The target is 6-hydroxy-3-succinoylpyridine 3-monooxygenase HspA, from Pseudomonadota.

Target sequence: MNKKRTTIYVDGFNLYYGCLKNSPYKWLDLKSLFSNLLDPSHEIVKIKYYTAHISSRSGNNDSMLRQKYYLQAIQKYIPELEIYYGHYLIHQITAKVVNPPPDFIKVYKTEEKGSDVNLALHVLNDAWLNEYDCVVVVSNDSDLAESLRLVKSQNNKTIGLIFPNTSSKRKPSRELSQYANFIKHIRTNVLSKSLLPENIPGTGIHKPTEW

Starting minibinder sequence: SKDEERKKKIIKAKKEAEEVLDKIIKRAIKKVLEDNDEEVEEEKKRMLKWIKELEKEFLEHIKAYYAKKLKQ

Predicted complex (target, then binder):
Amino acid sequence: MNKKRTTIYVDGFNLYYGCLKNSPYKWLDLKSLFSNLLDPSHEIVKIKYYTAHISSRSGNNDSMLRQKYYLQAIQKYIPELEIYYGHYLIHQITAKVVNPPPDFIKVYKTEEKGSDVNLALHVLNDAWLNEYDCVVVVSNDSDLAESLRLVKSQNNKTIGLIFPNTSSKRKPSRELSQYANFIKHIRTNVLSKSLLPENIPGTGIHKPTEW
Amino acid sequence: SKDEERKKKIIKAKKEAEEVLDKIIKRAIKKVLEDNDEEVEEEKKRMLKWIKELEKEFLEHIKAYYAKKLKQ
Repeated sequence: MNKKRTTIYVDGFNLYYGCLKNSPYKWLDLKSLFSNLLDPSHEIVKIKYYTAHISSRSGNNDSMLRQKYYLQAIQKYIPELEIYYGHYLIHQITAKVVNPPPDFIKVYKTEEKGSDVNLALHVLNDAWLNEYDCVVVVSNDSDLAESLRLVKSQNNKTIGLIFPNTSSKRKPSRELSQYANFIKHIRTNVLSKSLLPENIPGTGIHKPTEW
Repeated sequence: SKDEERKKKIIKAKKEAEEVLDKIIKRAIKKVLEDNDEEVEEEKKRMLKWIKELEKEFLEHIKAYYAKKLKQ
């Protein structure tokens, strides 16, 4: 049986905030997750994960260390994985206090830039290079619609969306959905079945105690 | 002729790819410029430079891809 060569493009922040942030499933095996979501006709040849470095200047060295551990873990455990970094802009903003006084405080705000550009351009370029038969996008960013339109109109590829939100009240963007051949939803039960081992074999890497 | 029709389709496809690249790049630049925080001006300059380098790289990829298609 000939399987479809499938490359999966993951917006790491979209996945984190939509599915993982306040959950016990942060130690996630991305390969297992996508294998559990996609039917068996897919051969996952590559997972491209788009994120940014968390800076210690954002005031949480523990978050930076936990992200670093996780990225090292999945890089070691998942041979198909490629990690791509964008940039953080870290600046101070004045925020209104919920329980004054004081009325306002200065806090650090971190804004990630550029990983969406990488994802959009890689989807197109990889199609032109015939690197996949099926593209799967794990994102709800409607700005990706133009890339998917070109993939659909100029390339003979299957397009899948994995909607990265566990809430039943949230729906995939119509702009993206119009180009998808199929749409999958991440639910908490599939997350619970898709965890990394607590200890990554042969590496000395362990799940953080807080996860 | 069939060959002329094929080449016209390829040229049209190249123009469409260039237009989408332009949209992606312009949107990325707009998002960087929407941040008016003076504290991040050097970081914004680096990001704009990086976005322009991406644009240059992908224009070369488009050029190479469609030049190859026209030779077939």

All structures and binding outcomes here are computational estimates, and none has been measured.

## Candidate 1: L21Y + A28P + L54V + I62L

With L21Y + A28P + L54V + I62L, predicted affinity is far lower than for the starting binder, which remains the working design. Beforehand, binder L21 in helix 1 rests on target L121, and binder I62 in helix 2 on target W128. Binder A28 grazes target V117, and binder L54 grazes target V117, N118 and L121.

The mutant cannot be placed reliably on the target, so there are no new contacts to read. Proline inside a helix is a natural suspect, since it lacks the backbone NH needed for helical hydrogen bonding, but the four effects cannot be separated.

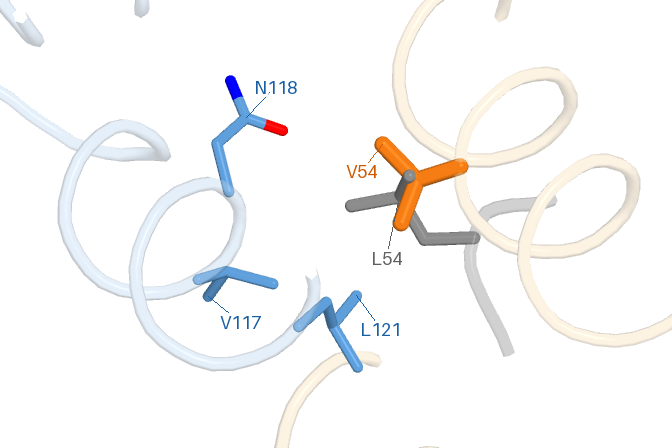
Binder L54V beside target V117, N118 and L121, with the old side chain in gray, the new one in orange and target residues in blue. Only one of the repeated predictions is pictured each time, with dashes for its possible hydrogen bonds; the text counts only contacts that most of the models share.

## Candidate 2: Y65H

Y65H is predicted to boost binding and enters the working design. Near the end of binder helix 2, both tyrosine and histidine lie against target W128. The smaller ring may sit more comfortably beside the indole, although the contacts alone do not explain the gain.

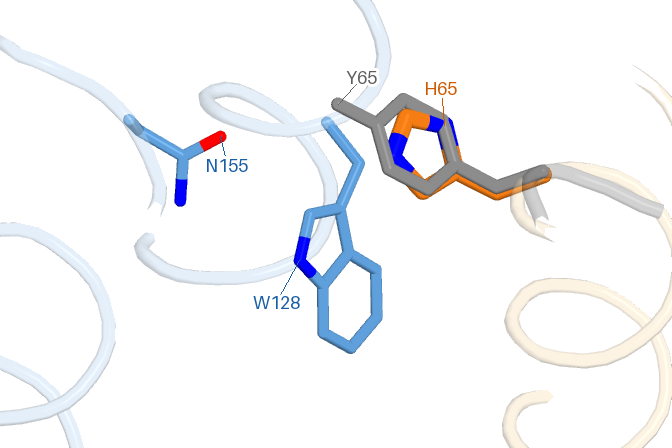
Binder Y65H with target W128 and N155.

## Candidate 3: D35V

The modelled interface deteriorates sharply with D35V, and the working design keeps aspartate. In the loop between the binder's helices, D35 hydrogen-bonds to target H91 while sitting near the like charge of target E111. Valine replaces this arrangement with nonpolar contact against target L89 and H91.

Locally that looks reasonable, but elsewhere binder I24 leaves target A120, binder W50 leaves target H87, and binder H61 loses its hydrogen bond to target N125. In this sequence background, the loop change may shift how both helices sit.

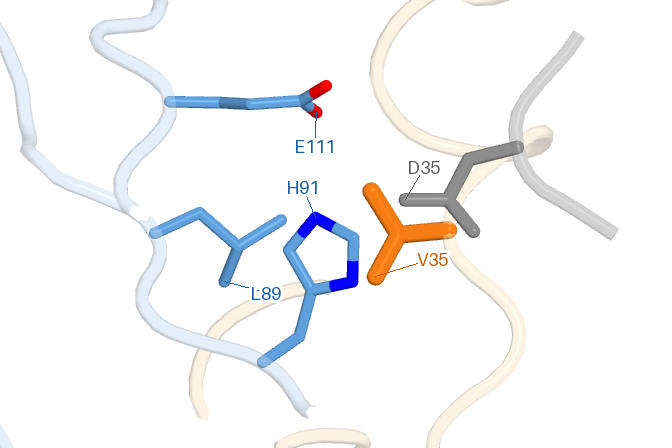
Binder D35V with target L89, H91 and E111.

## Candidate 4: E43P

E43P is predicted to diminish binding greatly and is dropped. Binder E43, early in helix 2, only brushes target L89 and I90, yet the proline variant has no dependable bound arrangement. With so little side-chain contact to lose, the likelier cause is a distorted helical backbone.

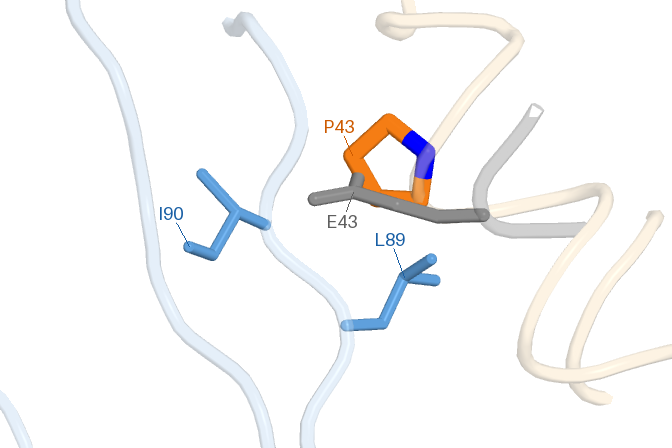
Binder E43P beside target L89 and I90.

## Candidate 5: H61K

Predicted affinity is higher with H61K, which is carried forward alongside Y65H. The histidine in binder helix 2 both touches and hydrogen-bonds to target N125. Lysine keeps the contact without the bond, and binder A17 also eases away from target W128. These losses do not account for an improvement, though a flexible chain may fit this surface better than a rigid ring.

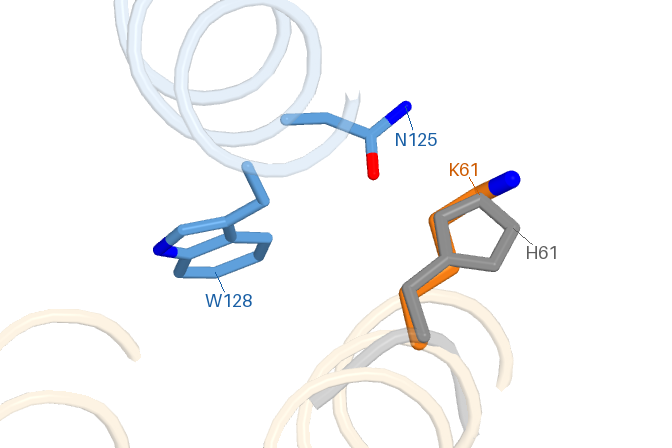
Binder H61K with target N125 and W128.

## Candidate 6: A17W

A17W gives a much lower predicted affinity, so alanine stays. In binder helix 1, A17 is just within reach of target W128 and L150, and tryptophan presses against both, as well as target L124.

Meanwhile, binder K31 loses its backbone hydrogen bond with target K113, and binder D37 and K61 lose their packing against target H91 and N125, respectively. The large ring plausibly acts as a wedge, gaining local contact at the expense of the overall fit.

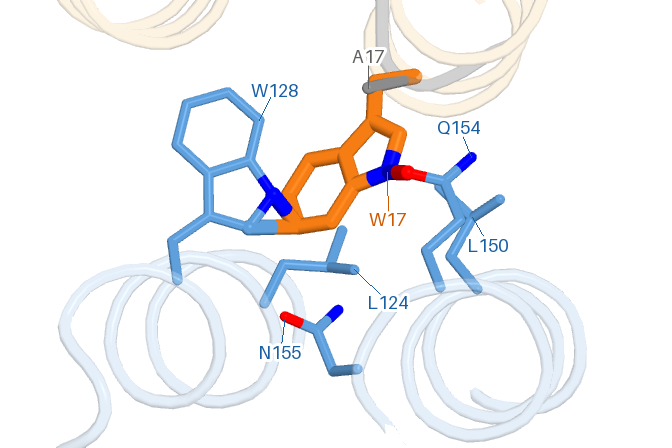
Binder A17W among target L124, W128, L150, Q154 and N155.

## Candidate 7: A67G

A67G leaves predicted affinity essentially unchanged and is not adopted. Neither residue makes a lasting target contact from this position late in binder helix 2. Glycine usually costs some helix stability, but that may matter little so near the terminus.

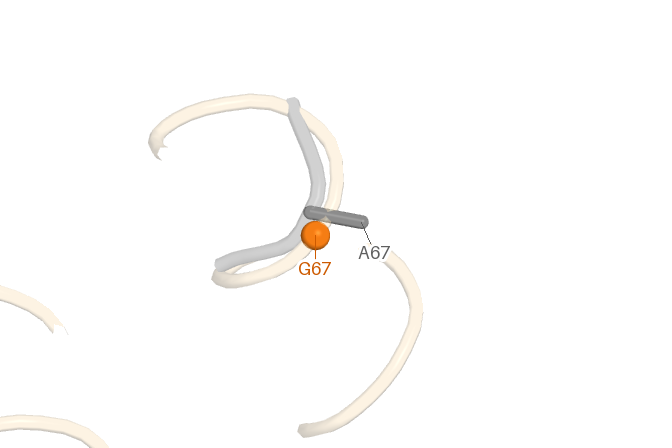
Binder A67G, with no target residue close enough to draw.

## Candidate 8: D37H

With D37H the modelled interface deteriorates severely, and the mutation is discarded. Binder loop residue D37 lies against target H91 and hydrogen-bonds to it, whereas the histidine variant yields no trustworthy placement. A short carboxylate is a good partner for an imidazole NH and may also help shape the turn into helix 2. Histidine could upset either role.

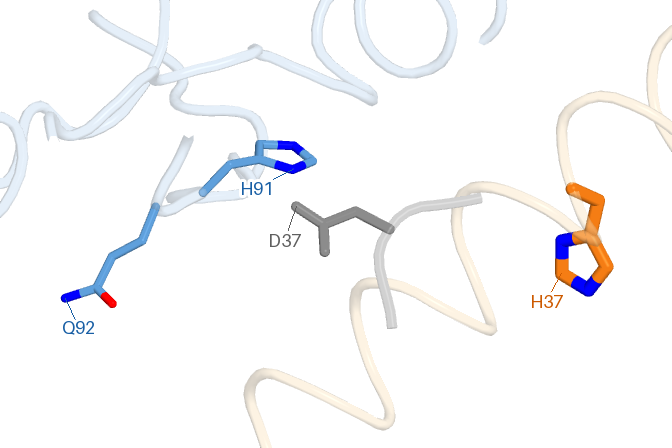
Binder D37H laid onto the earlier design's pose, with target H91 and Q92.

## Candidate 9: E39D

Predicted binding holds steady with E39D, and the working design retains glutamate. Either acid in this binder loop position only skims target Q92. Shortening the chain preserves the charge and apparently removes nothing important.

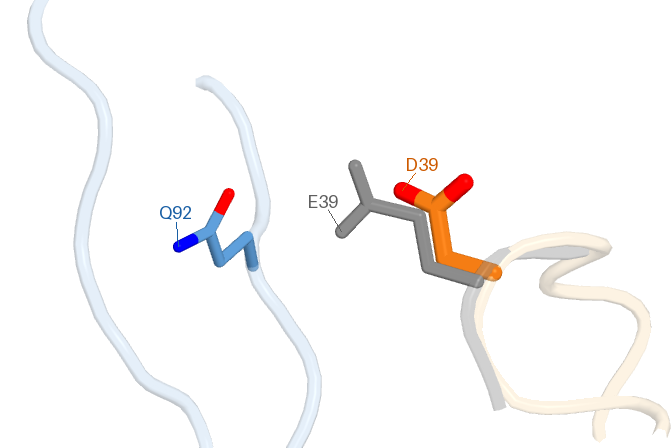
Binder E39D beside target Q92.

## Candidate 10: D35S

D35S makes no appreciable difference to predicted affinity and is not kept. In the working design, binder D35 touches target L89 and H91, hydrogen-bonds to the latter and lies near target E111. Serine has no persistent target contact. The backbone hydrogen bond between binder K31 and target K113 also goes, as does the packing of binder D37 against target H91.

Relief of charge repulsion may offset these losses. The result also suggests that losing the aspartate's hydrogen bond is not enough to explain candidate 3.

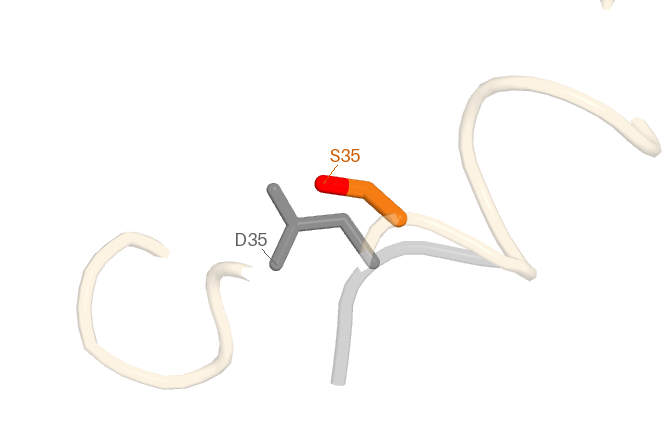
Binder D35S, with the old binder laid onto the new pose and no target residue near enough to draw.

## Candidate 11: K61R

K61R is predicted to diminish binding, so lysine remains. Arginine keeps this helix 2 position in contact with target N125 and adds a hydrogen bond to it. Histidine makes such a bond too, and both fare worse than lysine. Perhaps their planar groups fit less easily here; in any case, an extra hydrogen bond does not guarantee a better prediction.

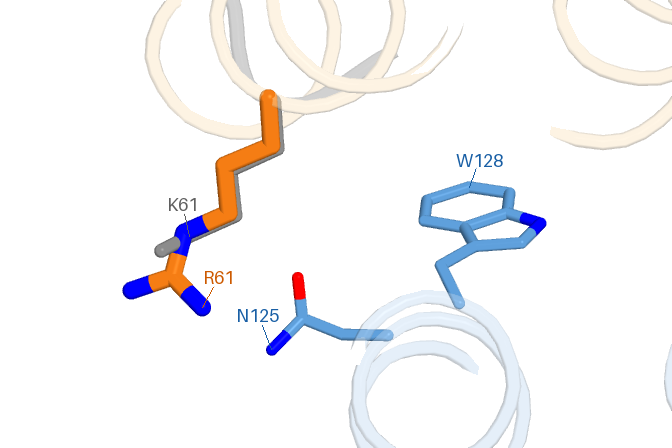
Binder K61R with target N125 and W128.

## Candidate 12: F58Y

The modelled interface improves with F58Y, which joins the working design. Both rings reach from binder helix 2 to target L121 and N125. A phenol may suit this boundary between a hydrophobic side chain and a polar amide, but no new hydrogen bond appears, and the contacts leave the cause open.

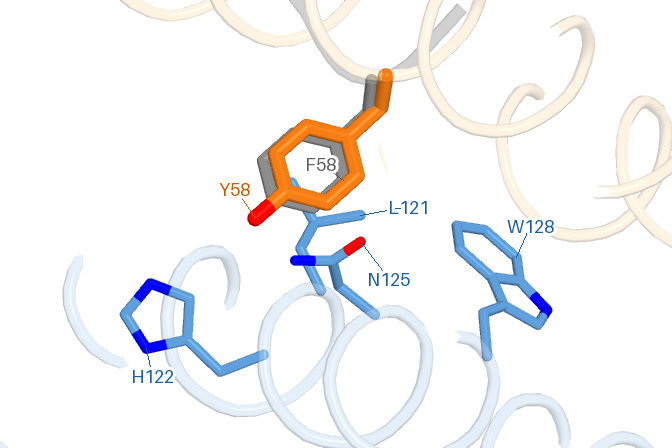
Binder F58Y with target L121, H122, N125 and W128.

## Candidate 13: E16D

Predicted affinity is about the same with E16D, and the working design is unchanged. In binder helix 1, E16 forms a salt bridge with target R149, leans on target L150 and hydrogen-bonds to target Q154. The shorter aspartate preserves the first two interactions but gives up the hydrogen bond, while binder K23 stops packing against target E146. Those lost contacts appear dispensable here.

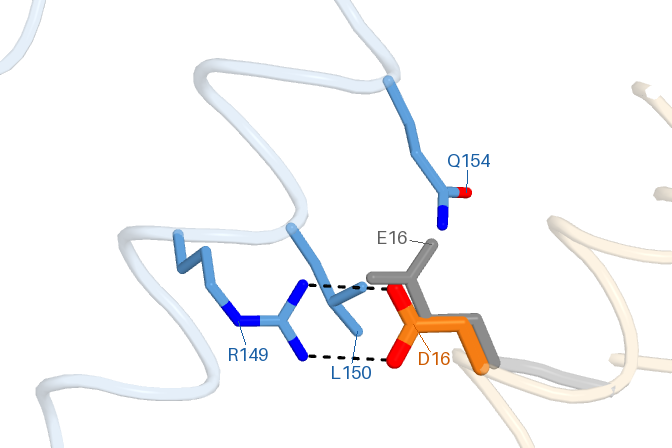
Binder E16D with target R149, L150 and Q154.

## Candidate 14: L21F + R27A + K31E + K61T

Together, L21F + R27A + K31E + K61T are predicted to diminish binding heavily, and none is retained. In helix 1, binder R27 forms a salt bridge with target D143, while binder K31 pairs with target D116 and D143 and makes a backbone hydrogen bond with target K113. All of these interactions vanish, and the new binder E31, though touching target K113, brings negative charge close to target D116.

Binder F21 makes fuller contact with target L121 than leucine does, whereas binder T61 scarcely reaches target N125 and W128. Binder A17 regains target W128, but binder E16 loses its bond to target Q154 and binder K23 its packing against target E146. Lost charge complementarity is the most plausible explanation, although no single mutation is isolated.

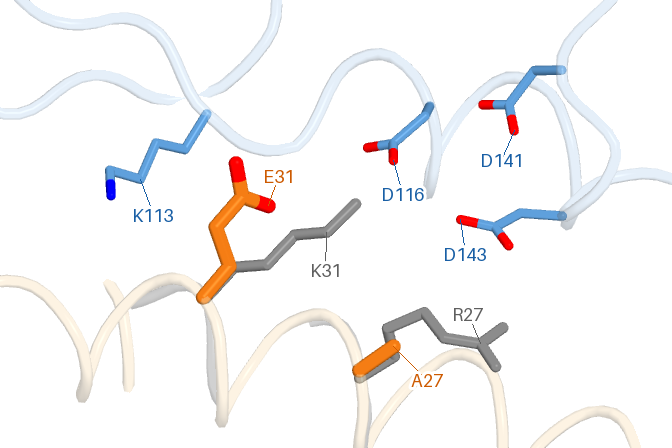
Binder K31E and R27A with target K113, D116, D141 and D143.

## Candidate 15: D22K

D22K is neutral for predicted binding and is left out. Neither side chain at this helix 1 position engages the target consistently, which probably explains why charge reversal is tolerated. Elsewhere, binder A13 settles against target Q154, while binder E16 loses its salt bridge to target R149 and its contact with target L150, without an evident net cost.

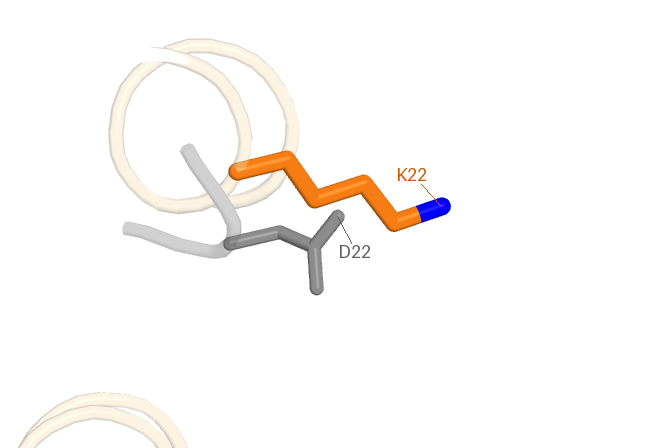
Binder D22K, with no target residue within drawing range.

## Candidate 16: A13E + E16D + D35V + M47I

Predicted affinity is higher with A13E + E16D + D35V + M47I, and all four pass into the working design. In helix 1, binder E13 keeps the backbone hydrogen bond with target Q154 and now also packs against it. Binder D16 holds target R149 and L150 but gives up its bond to target Q154, and binder K23 loses its packing and salt bridge with target E146.

In the loop, binder V35 again trades a hydrogen bond and a nearby like charge for packing against target L89 and H91. In helix 2, binder I47 keeps methionine's contacts with target H87 and K113 and adds target L89. Binder V32 now meets target K113, and binder V40 meets target L89.

A hydrophobic cluster thus seems to gather around target L89. Since D35V alone is strongly unfavorable in an earlier background and E16D alone is neutral, context evidently matters, and no one mutation can take the credit.

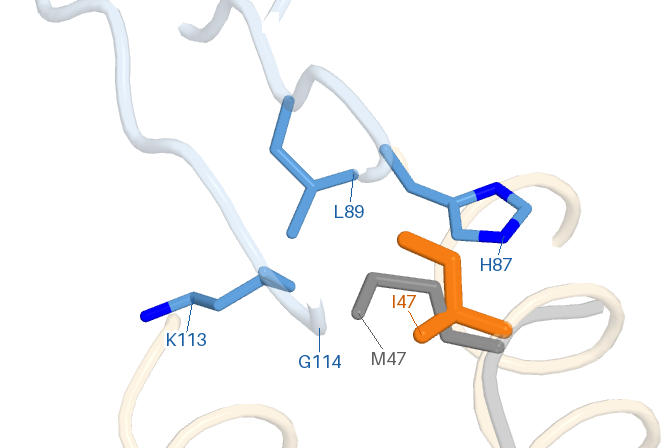
Binder M47I with target H87, L89, K113 and G114.

## Candidate 17: H65K

The modelled interface deteriorates with H65K, so histidine is kept. Lysine still lies against target W128 from the end of helix 2, but binder K61, one turn away, loses its own contact with that ring. The two lysines may repel each other, or a compact ring may simply fit best, which would also agree with histidine's advantage over tyrosine.

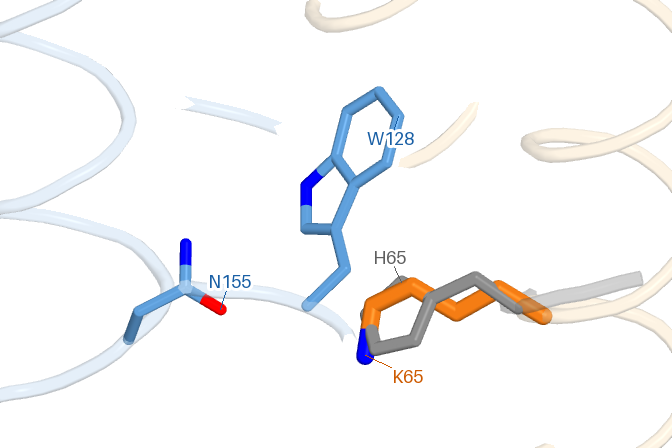
Binder H65K with target W128 and N155.

## The resulting design

The best design overall is candidate 16, carrying A13E + E16D + D35V + M47I + F58Y + H61K + Y65H. Its interface is modelled with confidence, and its predicted affinity is far higher than that of the starting binder.

Final sequence: SKDEERKKKIIKEKKDAEEVLDKIIKRAIKKVLEVNDEEVEEEKKRILKWIKELEKEYLEKIKAHYAKKLKQ

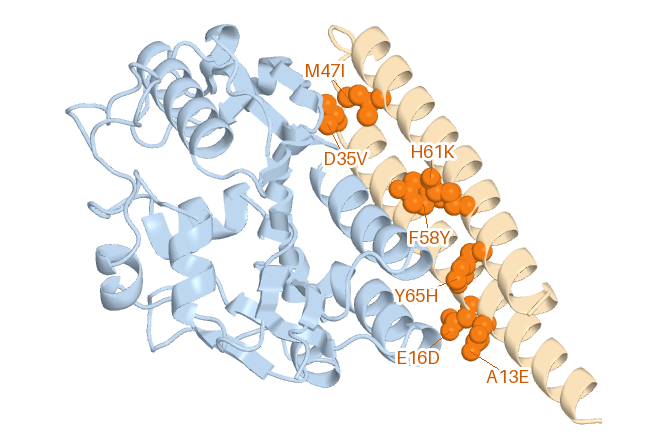
The whole final complex, with the target in pale blue, the binder in pale orange and side chains that differ from the start as orange spheres.

## What this target wants from a binder

The predictions favor nonpolar and aromatic packing supported by complementary charge. On binder helix 1, V20 covers target E146 and L150, and I24 covers target V117, A120 and L121. Positive side chains at binder 27 and 31 meet the acidic patch of target D116 and D143. Either acid serves at binder 16, opposite target R149, while binder E13 and Y66 engage target Q154.

Around the loop, the models favor aspartate at binder 37 beside target H91. Branched hydrophobic residues at binder 35, 40 and 47 surround target L89, though valine at 35 succeeds only in combination with other changes. Along helix 2, binder W50 lies against target H87, G114 and N118. Tyrosine at binder 58, lysine at 61 and histidine at 65 are the preferred residues among those tried, and with binder L54 and I62 they cover target L121, N125 and W128.

The predictions argue against proline within the helices, tryptophan at binder 17, histidine at 37, arginine at 61 and lysine at 65, and probably against removing the positive charges at 27 and 31. An added local contact is best judged by whether the rest of the modelled interface stays seated.